# A nanobody against a DUF2283 protein, swap by swap

The target is a DUF2283 domain-containing protein, or one domain of it. Its site spans several strands and their loops, with hydrophobic side chains among mostly acidic neighbours.

Target: MAQPVKVWFDPEADFLEVTFSDAPGYMRETDNDAVMERVDTEGNVIGFSILQVSALAKDKPLLAQLVGT

Starting nanobody: EVQLVESGGGLVKPGGSLRLSCAASGFTVSDYLMAWFRQAPGKEREFVSAIWPRGRTIYADSVKGRFTISRDNAKNSLYLQMNSLRAEDTAVYYCAALGPPRDGSGPIPPRSYWGQGTLVTVSS

The two are predicted to dock like this:
């Protein structure tokens, strides 16, 4: 059963939000300071956020991969 | 009602310091990605710094080592300590709350909230 992937871009803030689930969650750090994962209370990734998204994609395509554990 | 009110701007000489404040109401600052942006005359708004709900901070390269973002959850406020100011730091500085809050409350789709800005002028 697929859930919609929702994408929200705020151009004034250059901020991208992608969600796979509307479940409550919290932000988890990644190796990139401008990128945070949103995780549910069980640790499942339910989205991610990117600050300064246009700067991240300036010289090459932006690639985001969801890696399960 | 969500409201963000910036203060602390003013005129300062190069090399000087200022501390900006942003008082938030209608939401809890630790639930949001809180950020500072700035806009110089005739330029696009640019990112300055942010603090994630769990406290991780991020800075634009142009301000790293000179600016420090912080928040005070008891006062529901966000701060930007600006040191070693340069003429190119002259801008209107905006406080923002970005994206959905951590607890899932708020509008759907999510929206960002902005203050009215506080002017910082760095001039000899």

Numbering is sequential along each chain and follows no antibody scheme. The nanobody's CDR2 lies against target M27, M36 and the E29–A34 loop, while CDR3 meets target W8, D10, F15 and E17. All structures and binding outcomes here are computed predictions, not measurements.

## 1. Positions 102 and 109

We swap R to K at position 102 and P to R at position 109, in CDR3. The original arginine grazes target G25, Y26 and R38; the proline has no lasting contact. The mutant scores level with the start, which stays. Both new residues remain peripheral, probably explaining the tie.

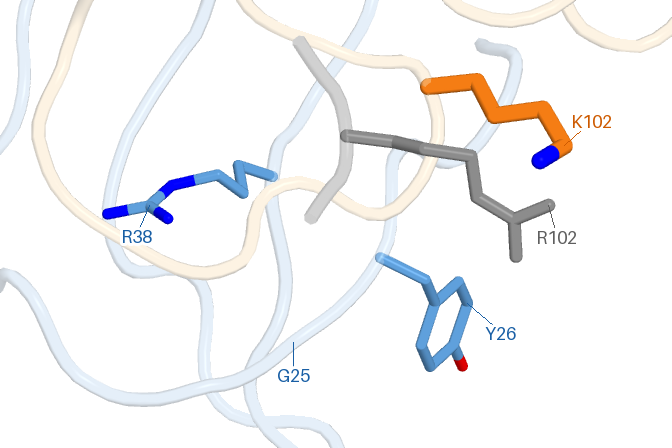
R to K at position 102 near target G25, Y26 and R38, with the old side chain gray, the new orange and target residues blue. Throughout, dashed lines are the polar contacts of just the one model drawn; the text counts only contacts that most of the models share.

## 2. Positions 99 and 101

Next come G to A at position 99 and P to R at position 101, CDR3 residues that brush target F15 and R38, respectively. Predicted binding is similar, and neither is kept. Alanine skims target F15 and E17, and arginine G25 and Y26, apparently too lightly to matter.

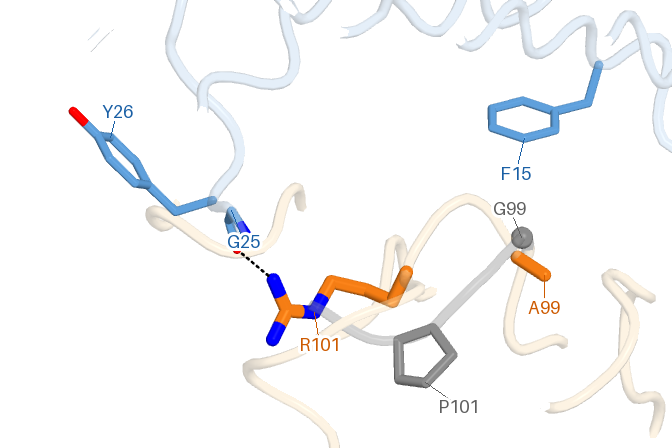
G to A at position 99 and P to R at position 101, with target F15, G25 and Y26.

## 3. Position 56

R to K at position 56 replaces a CDR2 arginine that forms salt bridges with target E29 and D33, touches M36 and hydrogen-bonds to the T30 backbone. The swap is predicted to be harmless but is not retained. Lysine keeps the packing and the D33 bridge, which may suffice.

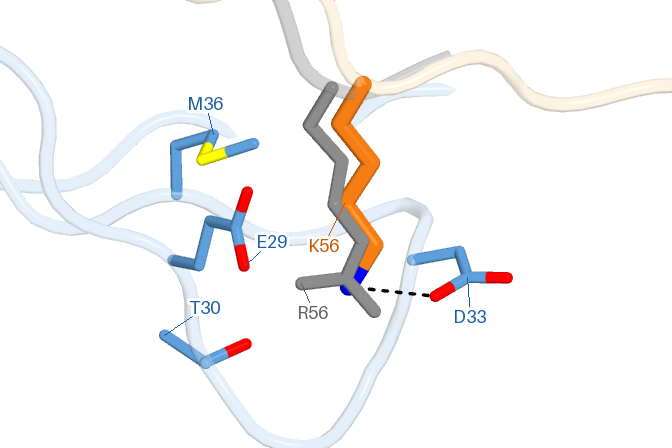
R to K at position 56, with target E29, T30, D33 and M36.

## 4. Positions 58 and 107

This mutant combines I to Y at position 58, against target D33 and A34, with P to S at position 107, which lacks a steady partner. Expected affinity hardly moves, so the start stands. Tyrosine reaches target L51 and hydrogen-bonds to Q52; the contacts do not explain why that earns nothing.

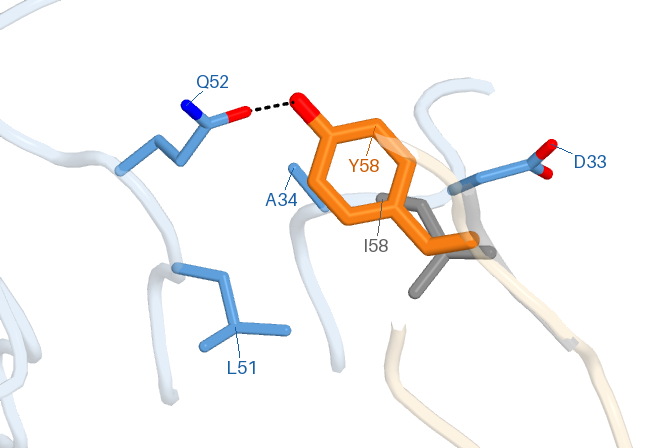
I to Y at position 58, with target D33, A34, L51 and Q52.

## 5. Position 99

G to Q at position 99 enlarges the residue that brushes target F15. It scores alongside the running best and is dropped. Glutamine finds no lasting partner, suggesting that, like alanine, it adds little useful surface.

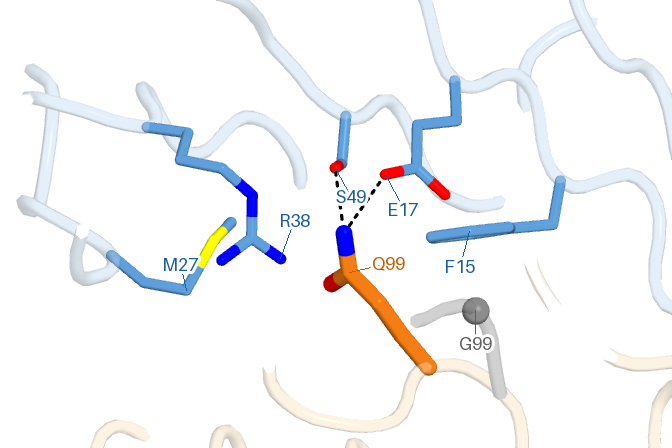
G to Q at position 99, with target F15, E17, M27, R38 and S49.

## 6. Position 102

R to Y at position 102 replaces the arginine grazing target G25, Y26 and R38. The mutant is predicted to bind better and becomes the running best. Tyrosine rests against target M27 and R38 and hydrogen-bonds to S49, while binder G104 and P107 gain contacts with target G25 and D22. A neutral ring with a hydroxyl probably suits this spot better than arginine or lysine, which bring positive charge near target R38.

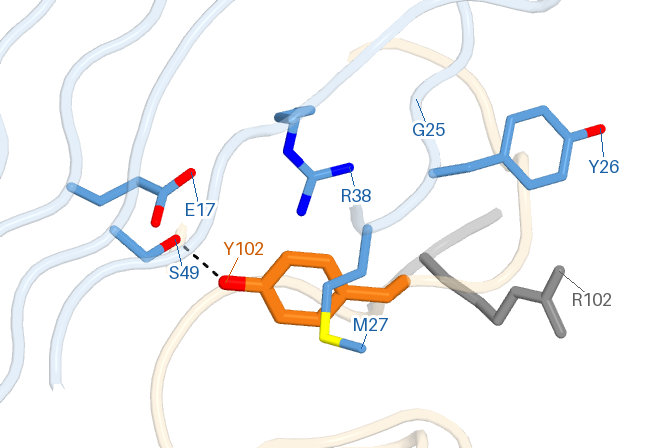
R to Y at position 102, with target M27, R38 and S49.

## 7. Position 54

R to N at position 54 shortens a CDR2 residue now lying against target M27. Predicted binding is about equal, so arginine stays. Asparagine keeps that contact and hydrogen-bonds to target E29, seemingly an even trade in this setting.

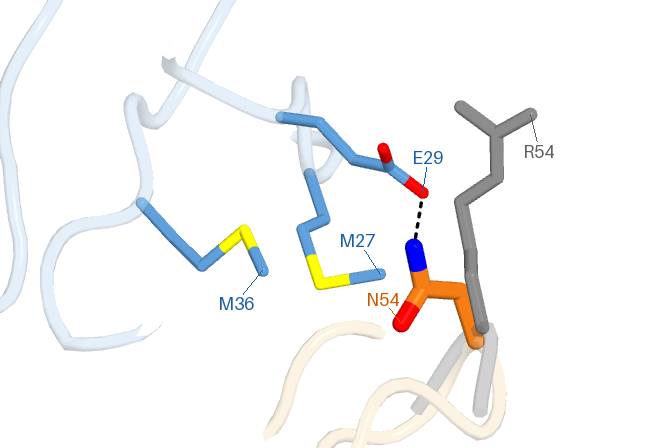
R to N at position 54, with target M27, E29 and M36.

## 8. Positions 58 and 100

We pair I to H at position 58, against target D33 and A34, with P to R at position 100, against target E17 and R38. Together they are predicted to stabilize the complex, and both carry forward. Histidine hydrogen-bonds to target D33 and Q52 and reaches L51. Arginine's backbone bonds to target E17 and R38, although its charge sits near R38. The new bonds may outweigh that repulsion, but neither swap can be credited alone.

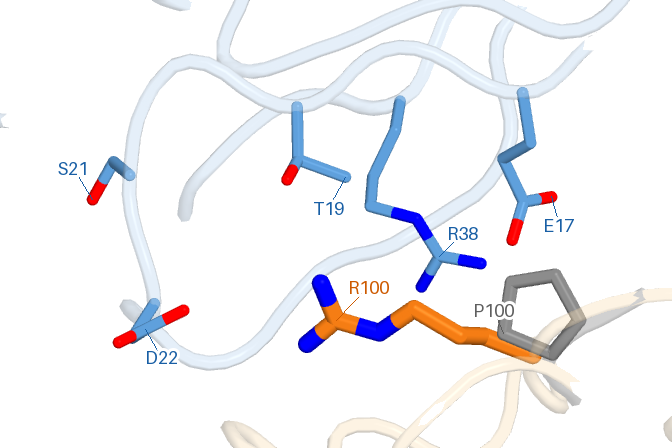
P to R at position 100, with target E17, T19, S21, D22 and R38.

## 9. Position 100

R to Y at position 100 removes the charge beside target E17, T19 and R38. This is predicted to be neutral, and arginine remains. Tyrosine covers the same residues and keeps the backbone bond to E17, so positive charge seems dispensable here.

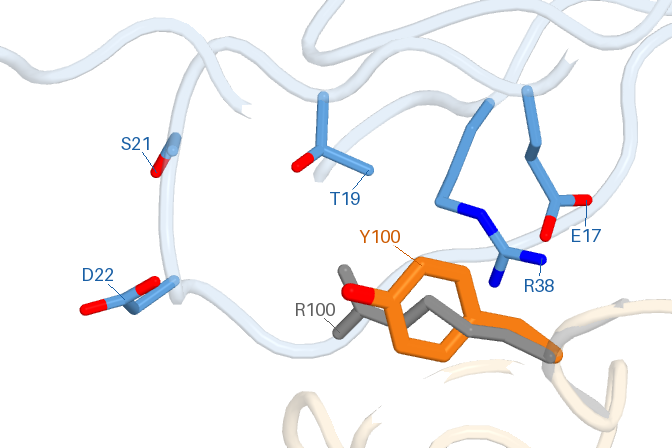
R to Y at position 100, with target E17, T19 and R38.

## 10. Positions 33 and 101

L to Y at position 33 alters the CDR1 contact with target F15 and L51, while P to D at position 101 replaces a proline whose backbone bonds to target R38. The mutant scores far below the running best and is discarded. Tyrosine trades target L51 for S49, aspartate loses the backbone bond, and binder W52, P53 and R54 all leave target M27. Extra bulk or a loosened CDR3 could be responsible.

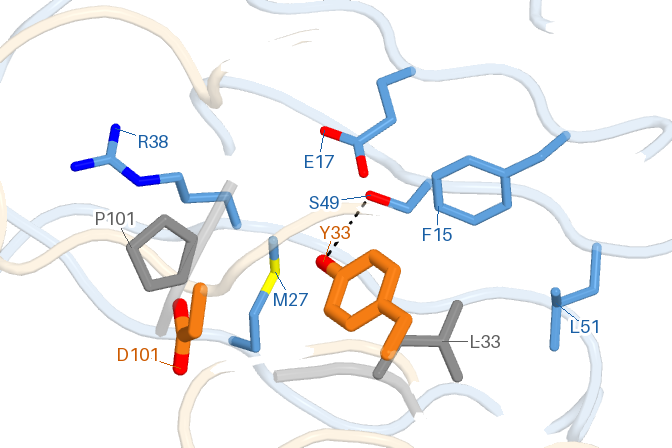
L to Y at position 33 and P to D at position 101, with target F15, M27, R38, S49 and L51.

## 11. Position 56

R to K at position 56 returns, with arginine still against target E29, T30, D33 and M36. Expected affinity is little changed, and the running best stands. Lysine loses the bond to target T30 but keeps the E29 salt bridge, perhaps the more important feature.

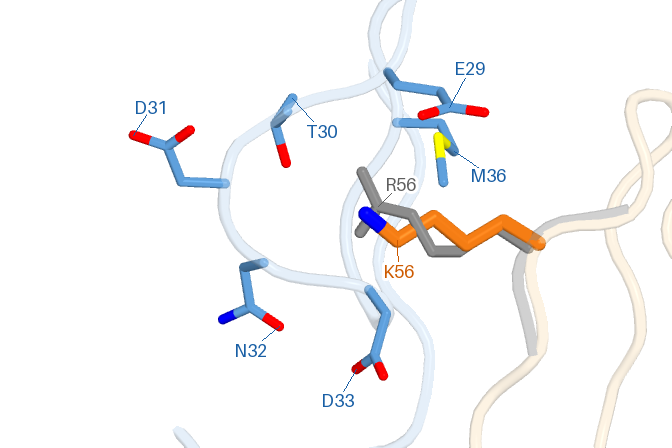
R to K at position 56, with target E29, T30, D33 and M36.

## 12. Position 112

S to P at position 112 replaces a CDR3 serine hydrogen-bonded to target D10. The swap is expected to reduce affinity and is rejected. Proline touches target W8 and D10 but cannot donate a hydrogen bond. Binder R100 and Y102 also lose packing against target R38, suggesting a disturbance along the loop.

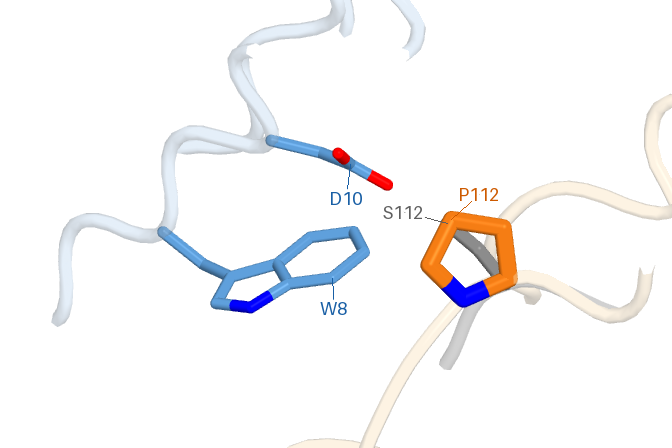
S to P at position 112, with target W8 and D10.

## 13. Positions 100 and 111

Here we swap R to K at position 100, against target E17, T19 and R38, and R to L at position 111, which grazes target W8. The pair is predicted to bind worse and is left behind. Lysine only brushes target E17, leucine has no steady partner, and binder Y102 loses target R38 and S49. CDR3 may be less well seated, through either swap or both.

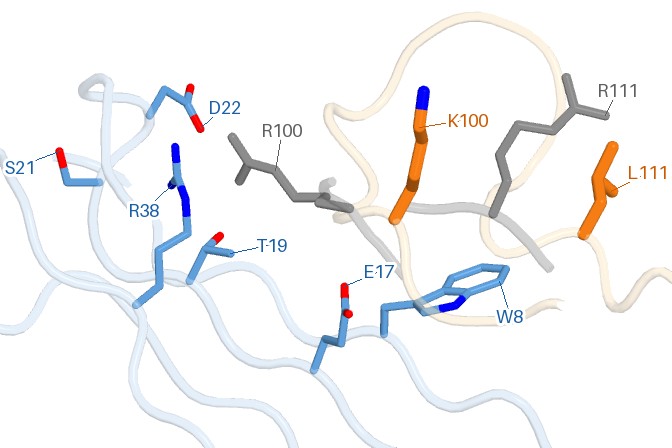
R to K at position 100 and R to L at position 111, with target W8, E17, T19 and R38.

## 14. Position 54

R to N at position 54, beside target M27, recurs with binder H58 and R100 now present. This time it scores above the running best and is adopted. Asparagine again hydrogen-bonds to target E29. Binder A50, W52 and R100 gain contacts with target L51, V35 and D22, respectively, while others lapse, including binder Y102's bond to target S49. Since the same swap tied earlier, its benefit probably depends on the surrounding residues.

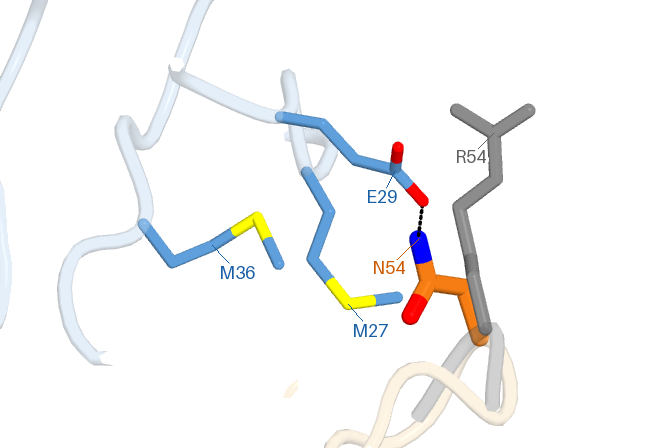
R to N at position 54, with target M27, E29 and M36.

## 15. Position 56

R to F at position 56 puts a ring where arginine engages target E29, T30 and D33. It is predicted to destabilize the complex, so arginine stays. Phenylalanine lies against target E29 and M36 without the salt bridge or backbone bond, and binder N54 loses its bond to E29. As lysine is tolerated, this acidic loop appears to prefer a positive partner.

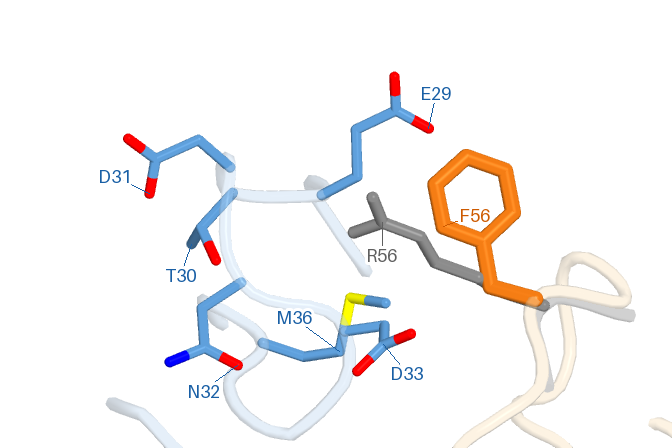
R to F at position 56, with target E29, T30, D33 and M36.

## 16. Position 59

Y to L at position 59 changes a CDR2 residue that skims target Q52. Predicted binding holds steady, and the swap is not kept. Leucine makes no lasting contact, so that light touch probably matters little.

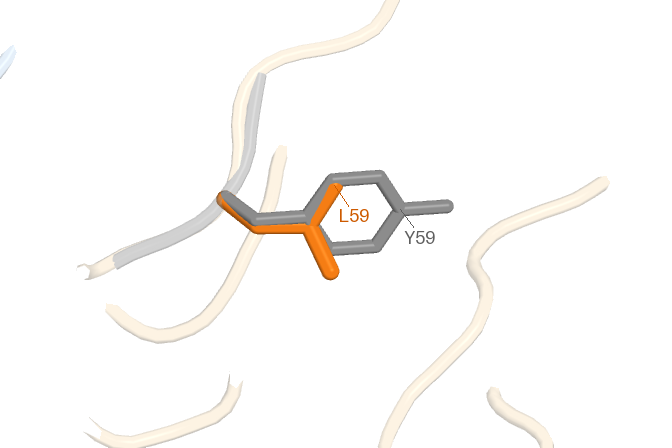
Y to L at position 59, with no target residue close enough to draw.

## 17. Position 57

T to R at position 57 lengthens a CDR2 residue in glancing contact with target D33. The mutant scores about even, leaving the running best in place. Arginine also merely grazes D33, apparently poorly placed for a salt bridge.

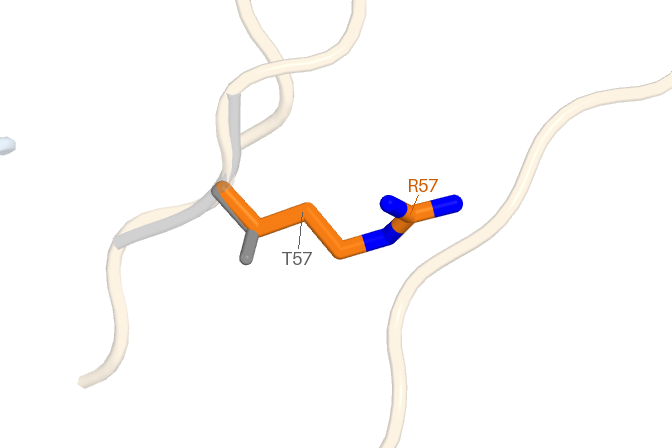
T to R at position 57, with no target residue close enough to draw.

## What this target wants

The overall best carries R to N at position 54, I to H at position 58, P to R at position 100 and R to Y at position 102. It is predicted to bind far better than the start, with moderate confidence in the modelled interface.

Final nanobody: EVQLVESGGGLVKPGGSLRLSCAASGFTVSDYLMAWFRQAPGKEREFVSAIWPNGRTHYADSVKGRFTISRDNAKNSLYLQMNSLRAEDTAVYYCAALGRPYDGSGPIPPRSYWGQGTLVTVSS

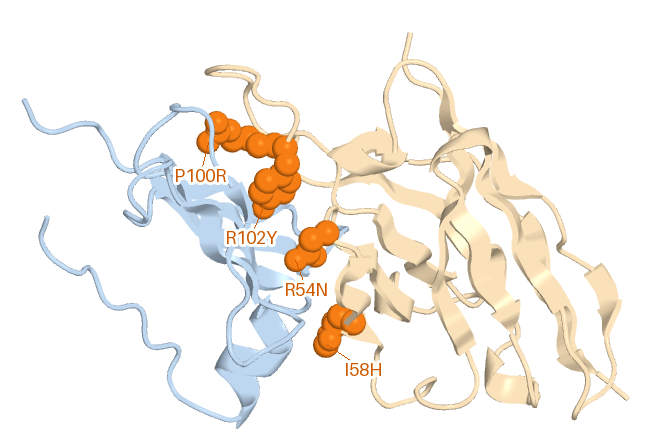
The final complex, with the target pale blue, the binder pale orange and side chains differing from the start as orange spheres.

The predictions favor tyrosine at binder position 102, against target M27 and R38, and a positive side chain at 56, facing the acidic loop. They also favor histidine at 58 together with arginine at 100 and, in that setting, asparagine at 54 bonding to target E29. Tyrosine is tolerated at 100.

They favor keeping binder S112 as a hydrogen-bond partner for target D10 and, less certainly, binder L33 on the hydrophobic patch at target F15 and L51. They argue against phenylalanine at 56, proline at 112, lysine at 100 paired with leucine at 111, and especially tyrosine at 33 paired with aspartate at 101. The swaps tried at peripheral positions 57, 59, 99 and 109 offer no predicted gain.